Substitutions in a nanobody against an Lrp/AsnC family transcriptional regulator

The target is an Lrp/AsnC family transcriptional regulator from Nitrososphaerota, possibly a single domain of it: MSMVNAYVLICCDLAASEKVVEELEKIDGVQEVSPVSGVYDIIVQISASTEDELKSIYMEIRKMKKVLTTITLIVSKTL

The starting nanobody, numbered sequentially along its chain, is: EVQLVESGGGLVQPGGSLRLSCAASGFTSDAVFMSWVRQAPGKGLEWVSYIEIDDGDTNYADSVKGRFTISRDNSKNTLYLQMNSLRAEDTASYYCARESIEYLGPDVWGQGTLVTVSS

The two are predicted to dock like this:
Amino acid sequence: MSMVNAYVLICCDLAASEKVVEELEKIDGVQEVSPVSGVYDIIVQISASTEDELKSIYMEIRKMKKVLTTITLIVSKTL
Amino acid sequence: EVQLVESGGGLVQPGGSLRLSCAASGFTSDAVFMSWVRQAPGKGLEWVSYIEIDDGDTNYADSVKGRFTISRDNSKNTLYLQMNSLRAEDTASYYCARESIEYLGPDVWGQGTLVTVSS
């Protein structure tokens, strides 16, 4: 049982951030969704059983209405 | 190697129009989106628009909806941003970016082209 974990930083339209959080929480593989301040508006923790599943979750998030851009940070298990 | 080169920036009066181009070379099949991002003098980056490569779906920041149109000519590997009804607040350096499935995000950026909207 080996999981791939990542964090996704999301820029969205400011007025839409609450709705975007609600939609993100409905996605399988999304573990935690937190509003943040700064250049980005939301940070999302995602967990997937395979790299292909991770890519699928990324595409689902990236295509959401009101999501303008994202950056993904894949969790490294060896530091 | 993938390279992106923007052009079409310049000085324009408020209410005017410009069309920006982004020529891509060395394009690969792992690209999923292309985007326009701008940076006003002394400000941070603002994402403007993106287009999905396979489906052609587009999205825009609220600040530019109805005034800007993103499009792509696949036969020429060129991304465009048609900017109409320009305002002083649109003054910025405009960058195009490629987003890849391998990086799950932006992996190639252009050098930028300057747009100045001033009377």

All structures and binding changes here are computed predictions, not measurements.

1. Following V32I+F33L+L104Y, the complex is predicted to be about as stable as with the starting design, which remains the template. In CDR1, I32 only grazes target M59, where valine rested, and L33 keeps target R62 but gives up M59 and K63. In CDR3, Y104 still lies against target K55, Y58 and T72, trades L54 for I74, and moves its backbone hydrogen bond from T72 to Y58. Gains may offset losses.

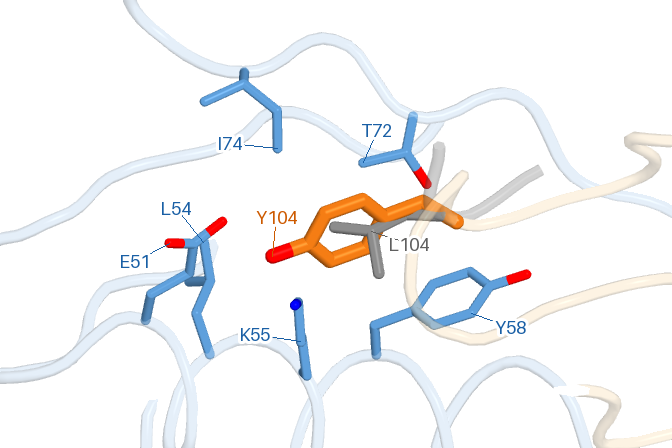
L104Y is shown near target L54, Y58, T72 and I74, with the old side chain gray, the new one orange and target residues blue. In every panel, a dashed line is a polar contact in that particular model; a bond that most other predictions lack is treated as absent in the text.

2. Incorporating Y50E+N59I+P106Y is expected to reduce affinity. In the template's CDR2, Y50 lies against target R62 and L68 and hydrogen-bonds to the R62 backbone, while N59 bonds to the backbone of target V67. Glutamate lacks the ring and isoleucine the polar group, which may explain the decline, but the variant has no reliable placement to inspect.

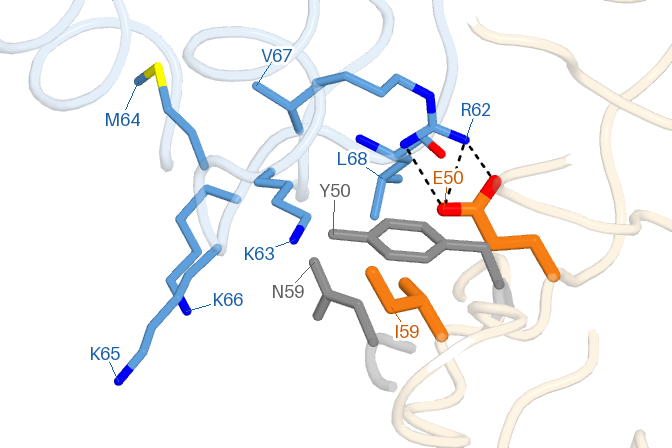
Y50E and N59I are shown near target R62, V67 and L68.

3. The computed verdict on Y50R+Y103H+P106G is reduced binding, with an uncertain pose. Binder Y103 and P106, both in CDR3, only brush the target's strand at T70 to T72. Arginine at 50 would bring positive charge toward target R62 and K63, and glycine could loosen the loop; either might contribute.

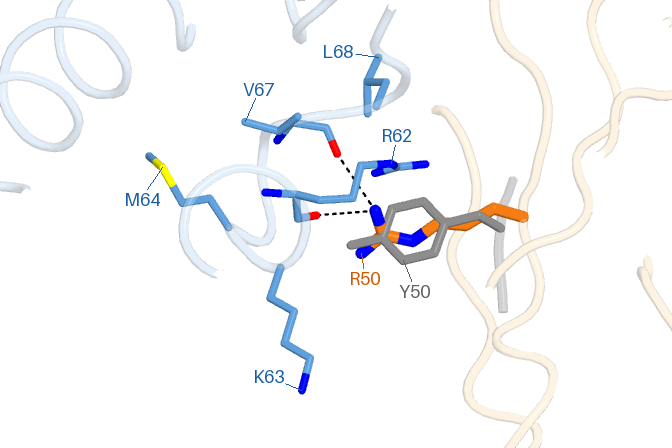
Y50R is shown near target R62, K63 and L68.

4. Predicted affinity following E99I+S100I, with the template as reference, decreases sharply. In CDR3, E99 forms a salt bridge with target R62, and S100 skims target Y58. The variant's contacts are unresolved, but isoleucine cannot pair with arginine, so the missing charge is a plausible cause.

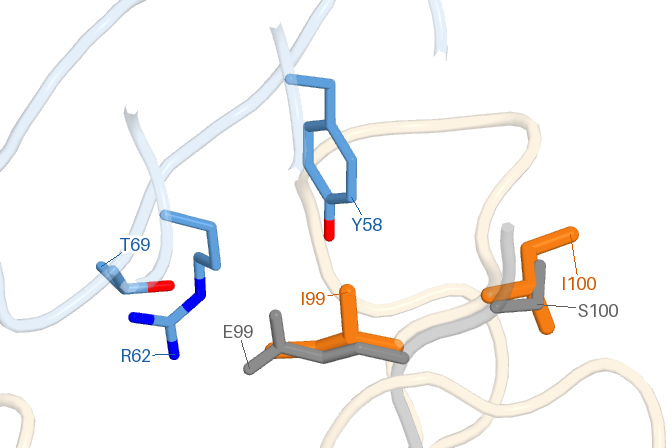
E99I and S100I, laid onto the earlier design's pose, are shown near target Y58 and R62.

5. For the binder carrying L104P+G105D, modelled association is disfavored relative to the template. L104 nestles among target L54, K55, Y58 and T72, with a backbone hydrogen bond to T72, while G105 makes little contact. Proline has less reach and no backbone NH, and replacing glycine restricts the loop. These remain possible explanations, as no dependable complex emerges.

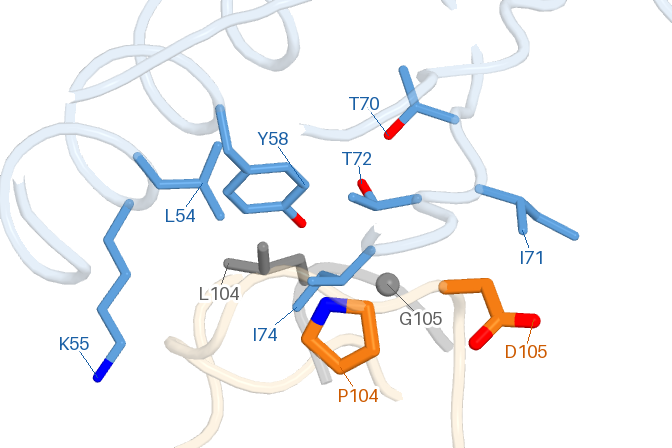
L104P and G105D, laid onto the earlier design's pose, are shown near target L54, Y58 and T72.

6. Following Y50F+L104I, the predicted complex is much less stable, and its geometry is uncertain. Both substitutions look conservative. Yet phenylalanine lacks the hydroxyl that can bond to the backbone of target R62, and isoleucine branches closer to the main chain than leucine, which may spoil the fit beside target L54.

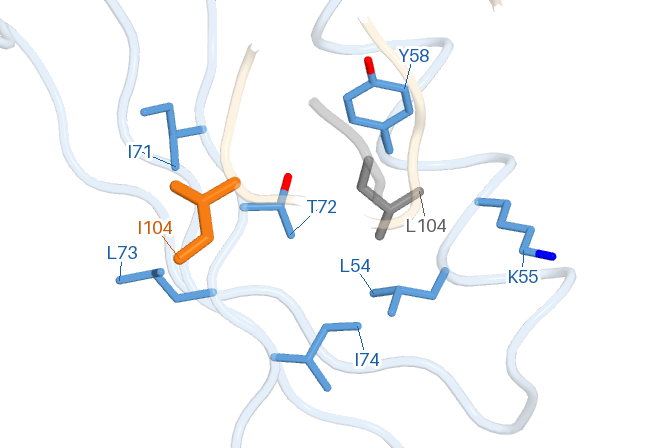
L104I, laid onto the earlier design's pose, is shown near target L54, K55, Y58 and T72.

7. Incorporating I101L+L104I is predicted to lower affinity. In the template, I101 of CDR3 rests against K55, Y58 and M59 on a target helix, next to the site that L104 occupies. The swap preserves size and hydrophobicity, which suggests that shape matters, although no trustworthy pose shows how.

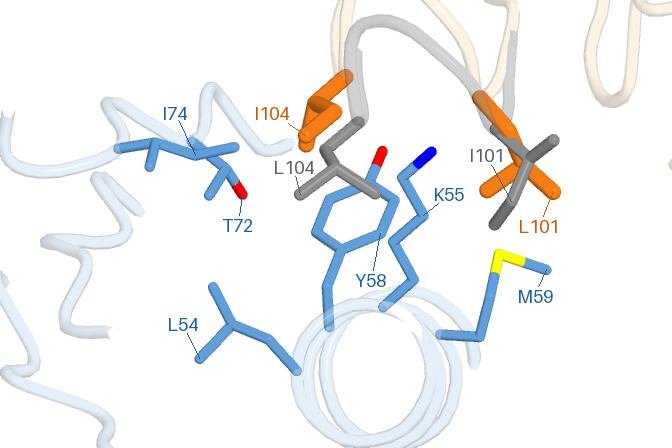
L104I and I101L are shown near target L54, K55, Y58 and M59.

8. For N59D+I101S, the modelled verdict is weaker binding. Binder D59 gains a salt bridge with target K65 but gives up the hydrogen bond to the V67 backbone. The small, polar S101 touches only target K55, leaving Y58 and M59, and framework D62 loses its backbone bond to target D13. An exposed charge pair apparently does not repay these losses.

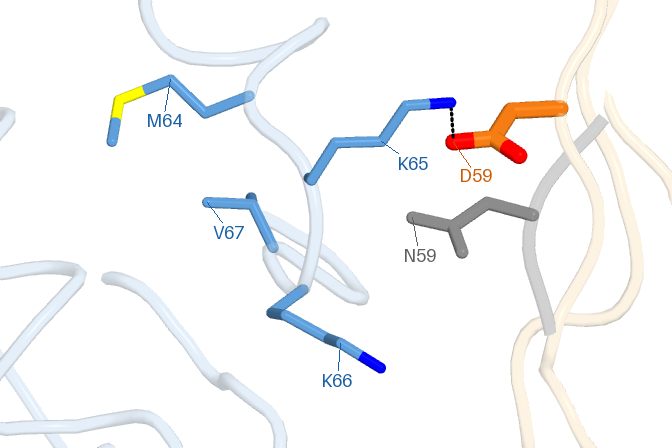
N59D is shown near target K65, K66 and V67.

9. With D55N+L104I, computed affinity falls below that of the template. Neutralizing D55 in CDR2 removes its salt bridge with target K63. I104 bonds to the backbone of target T72, but its side chain meets only Y58, and binder N59 loses its bond to target V67. The reduced packing supports the idea that isoleucine fits poorly here, though the lost charge may also count.

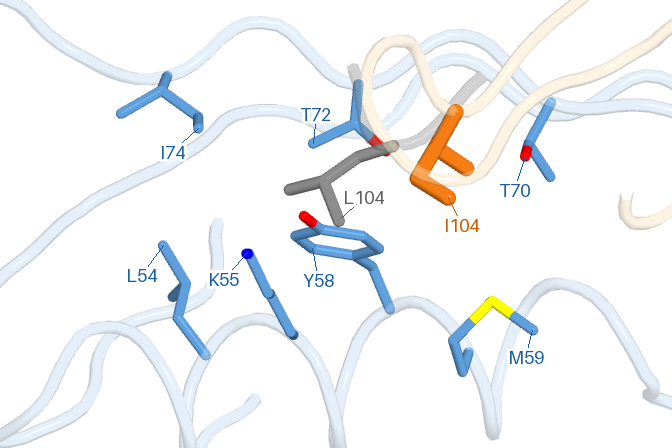
L104I is shown near target L54, K55, Y58 and T72.

10. For the binder carrying E52W+I101R, predicted association is strongly disfavored. E52 in CDR2 lies along target K63 and forms a salt bridge with it, which tryptophan cannot do. Arginine at 101 would put positive charge beside target K55. Both seem ill suited to this basic helix, but the variant cannot be placed with confidence.

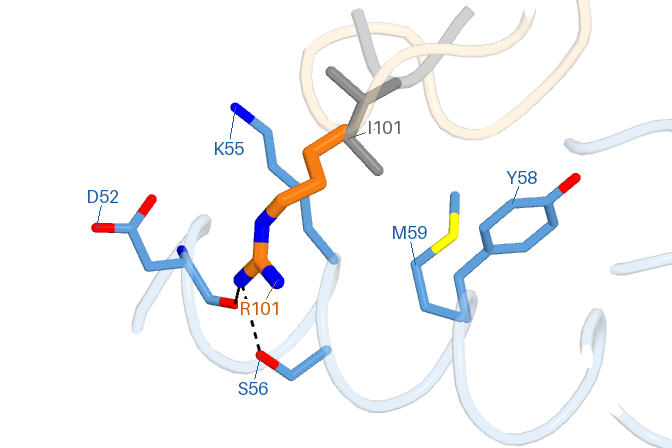
I101R is shown near target K55, Y58 and M59.

11. Following I101M+P106R, the complex is modelled as far less stable, with no settled arrangement. Flexible methionine may cover target Y58 and M59 less snugly than isoleucine. Arginine may be too long for the spot where proline skirts target T70 and I71.

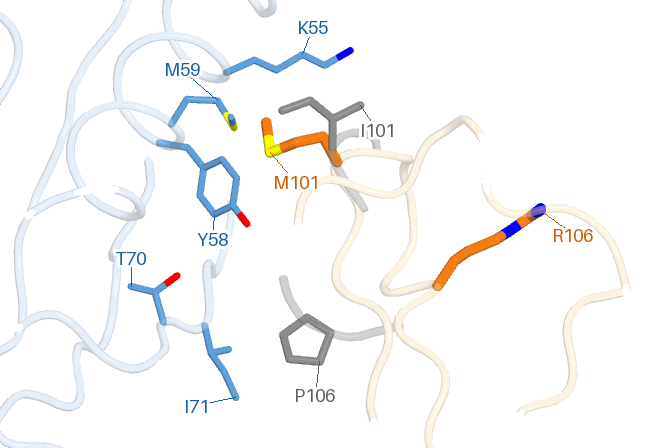
I101M and P106R, laid onto the earlier design's pose, are shown near target Y58, M59, T70 and I71.

12. Incorporating F33S+Y103F is expected to weaken binding. Binder F33 spans target M59, R62 and K63, whereas Y103 hardly reaches target T72. Leucine at 33 is tolerated in variant 1, so serine may simply be too small or polar, though the new contacts are unknown.

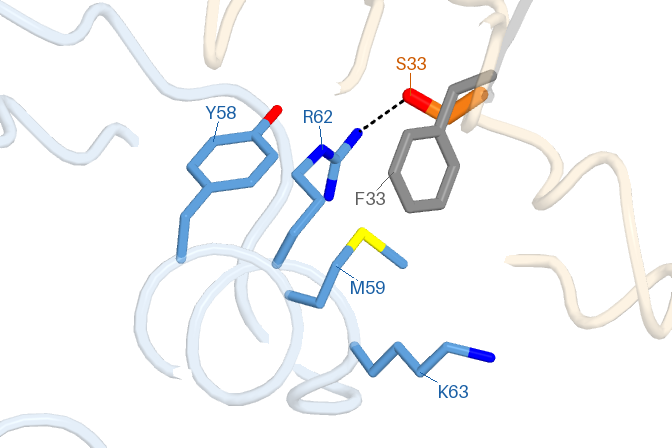
F33S is shown near target M59, R62 and K63.

13. The predicted verdict on E99D+L104M+G105R is improved binding, and this variant becomes the template. The shorter D99 keeps the salt bridge with target R62 and adds a hydrogen bond to Y58. M104 retains leucine's partners, extends to target I74 and pairs backbone to backbone with T72, while R105 leans on target I71. CDR3 appears to fit more closely between helix and strand, though no single substitution can be credited.

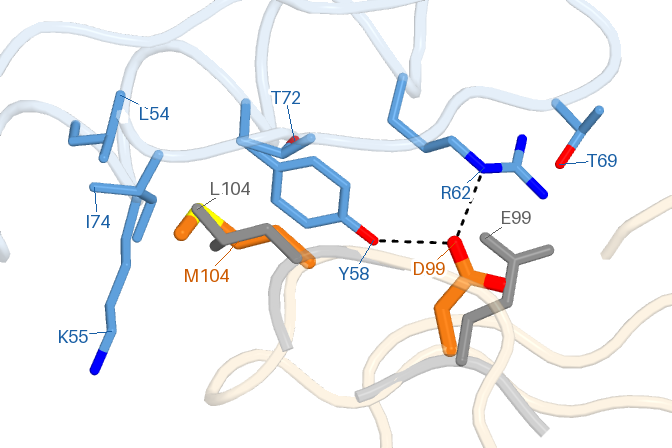
L104M and E99D are shown near target L54, Y58, R62, T72 and I74.

14. Following V32L+P106T, predicted affinity increases greatly, giving a new template. L32 has less contact with target M59 than valine had. Where proline only brushed the strand, T106 sits against target T69 and hydrogen-bonds to R62, T69 and the T70 backbone. Threonine supplies a hydroxyl and a backbone NH that proline lacks, making it the likelier contributor. The framework contacts shift too: V37 and L45 meet target L68, while W47 leaves L68 and T69 and gains a backbone bond to D13.

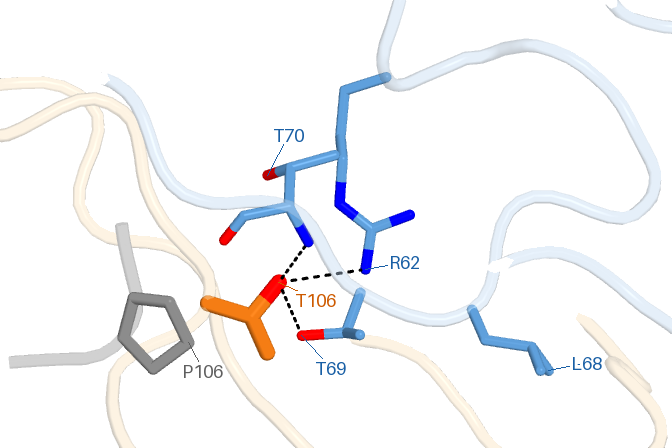
P106T is shown near target R62, T69 and T70.

15. For the binder carrying Y50W+E102Y+M104W, computed association is on par with the template, which is retained. Y50 now contacts target K63 and bonds to its backbone, and W50 does the same, as suits another aromatic donor. W104 keeps methionine's contacts and adds target E51, while Y102 forfeits the CDR3 salt bridge with target K55. These effects may cancel.

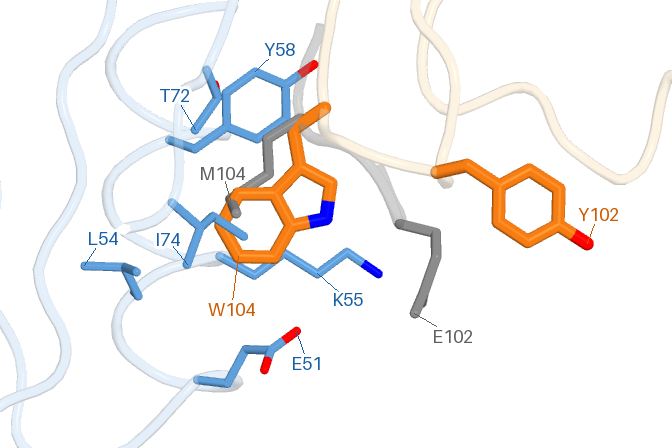
M104W and E102Y are shown near target E51, K55, Y58 and I74.

16. Following D99E+E102D, the predicted complex is much less stable. Binder residue 99 still bonds to target Y58, R62 and T70, and residue 102 still pairs with target K55. Elsewhere, binder F33 loses target M59, W47 loses K66, and D57 loses its salt bridge with K63. The altered lengths may nudge the whole binder, but the local contacts do not explain so large a drop.

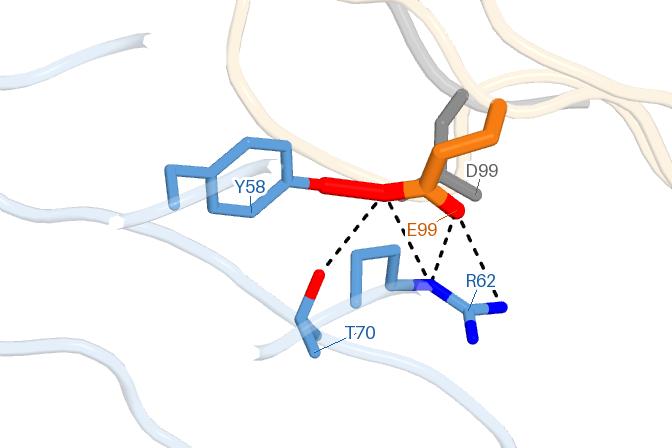
D99E is shown near target Y58, R62 and T70.

17. Incorporating L32F+F33M is predicted to boost affinity, and both substitutions enter the template. Where leucine grazed target M59, F32 covers Y58, M59 and R62; M33 keeps only R62 of the former ring's partners. Moving the aromatic ring one position seems to cover the helix better, even though binder D57 loses its salt bridge with target K63 and D99 its bond to target T70.

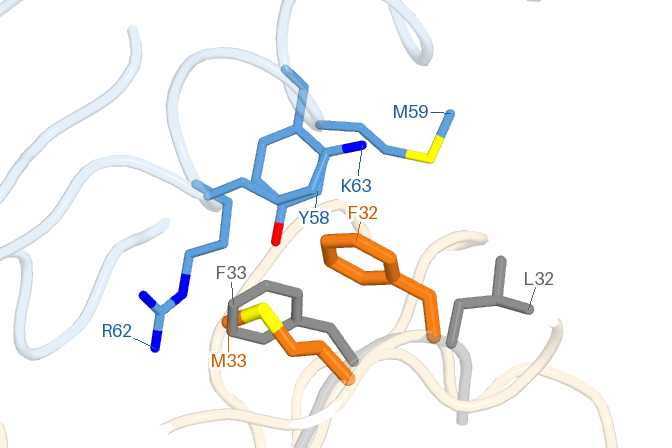
L32F and F33M are shown near target Y58, M59, R62 and K63.

18. The modelled verdict on Y50F+T106Y is greatly reduced binding, without a credible pose. Phenylalanine cannot supply the side-chain hydrogen bond to the backbone of target K63. Tyrosine at 106 has a hydroxyl, but holds it much farther out than threonine, probably beyond target T69 and T70.

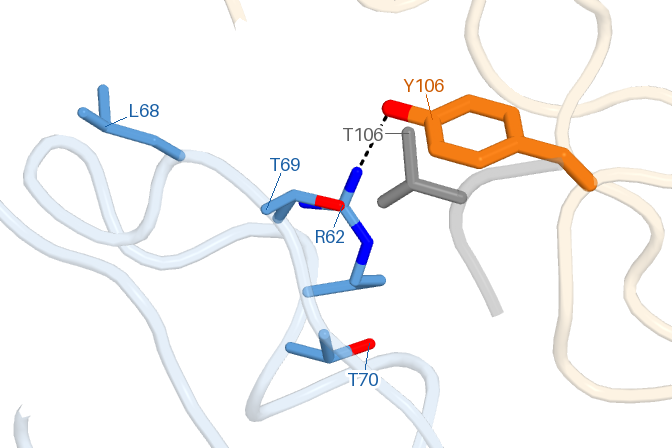
T106Y is shown near target R62, T69 and T70.

19. With S35T+T106K, expected affinity drops steeply relative to the template. S35 in CDR1 sits at the edge of target R62, where an extra methyl might crowd it. Lysine would replace threonine's compact hydrogen-bonding group with a long, positive chain near that same arginine. The pose is too uncertain to confirm either idea.

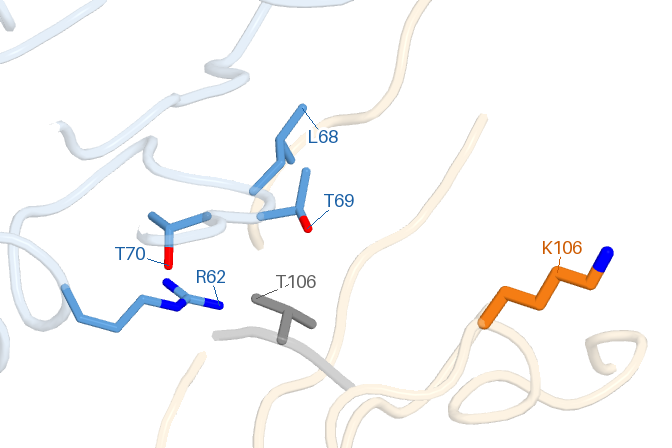
T106K, laid onto the earlier design's pose, is shown near target R62, T69 and T70.

The best design overall is variant 17, which carries V32F+F33M+E99D+L104M+G105R+P106T relative to the start. It is predicted to bind far better than the starting nanobody, through a confidently modelled interface.

Its sequence is: EVQLVESGGGLVQPGGSLRLSCAASGFTSDAFMMSWVRQAPGKGLEWVSYIEIDDGDTNYADSVKGRFTISRDNSKNTLYLQMNSLRAEDTASYYCARDSIEYMRTDVWGQGTLVTVSS

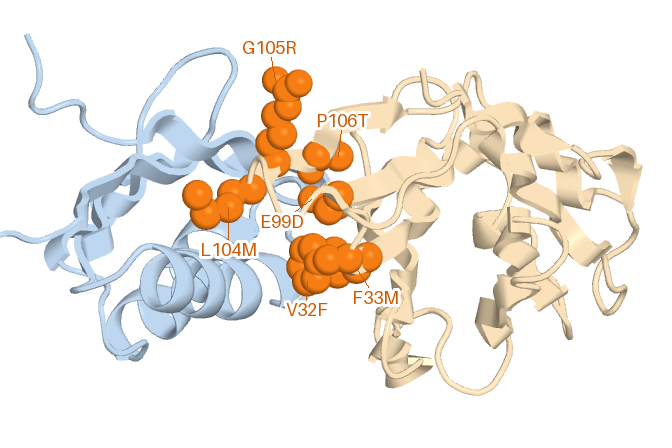
The whole final complex is shown with the target pale blue, the binder pale orange and side chains that differ from the start as orange spheres.

Against this target, the predictions favor a binder that covers the helix from L54 to K63 and hydrogen-bonds along the neighboring strand. Binder position 104 suits a hydrophobic side chain with reach, such as methionine, among target L54, Y58, T72 and I74, with aromatics apparently tolerated. Position 106 suits small, polar threonine beside target T69 and T70. Isoleucine at 101 and phenylalanine at 32 cover target Y58 and M59, with methionine at 33 against R62.

The target's positive charges favor acidic partners: binder D99 for R62, E52 for K63 and E102 for K55. Position 50 appears to need an aromatic that can donate a hydrogen bond, either tyrosine or tryptophan.

The predictions argue against proline or isoleucine at 104, glycine or large residues at 106, replacing I101, removing the donor or ring at 50, and losing the acids at 52 and 99. Since every variant combines substitutions, these preferences are inferences from the overall pattern.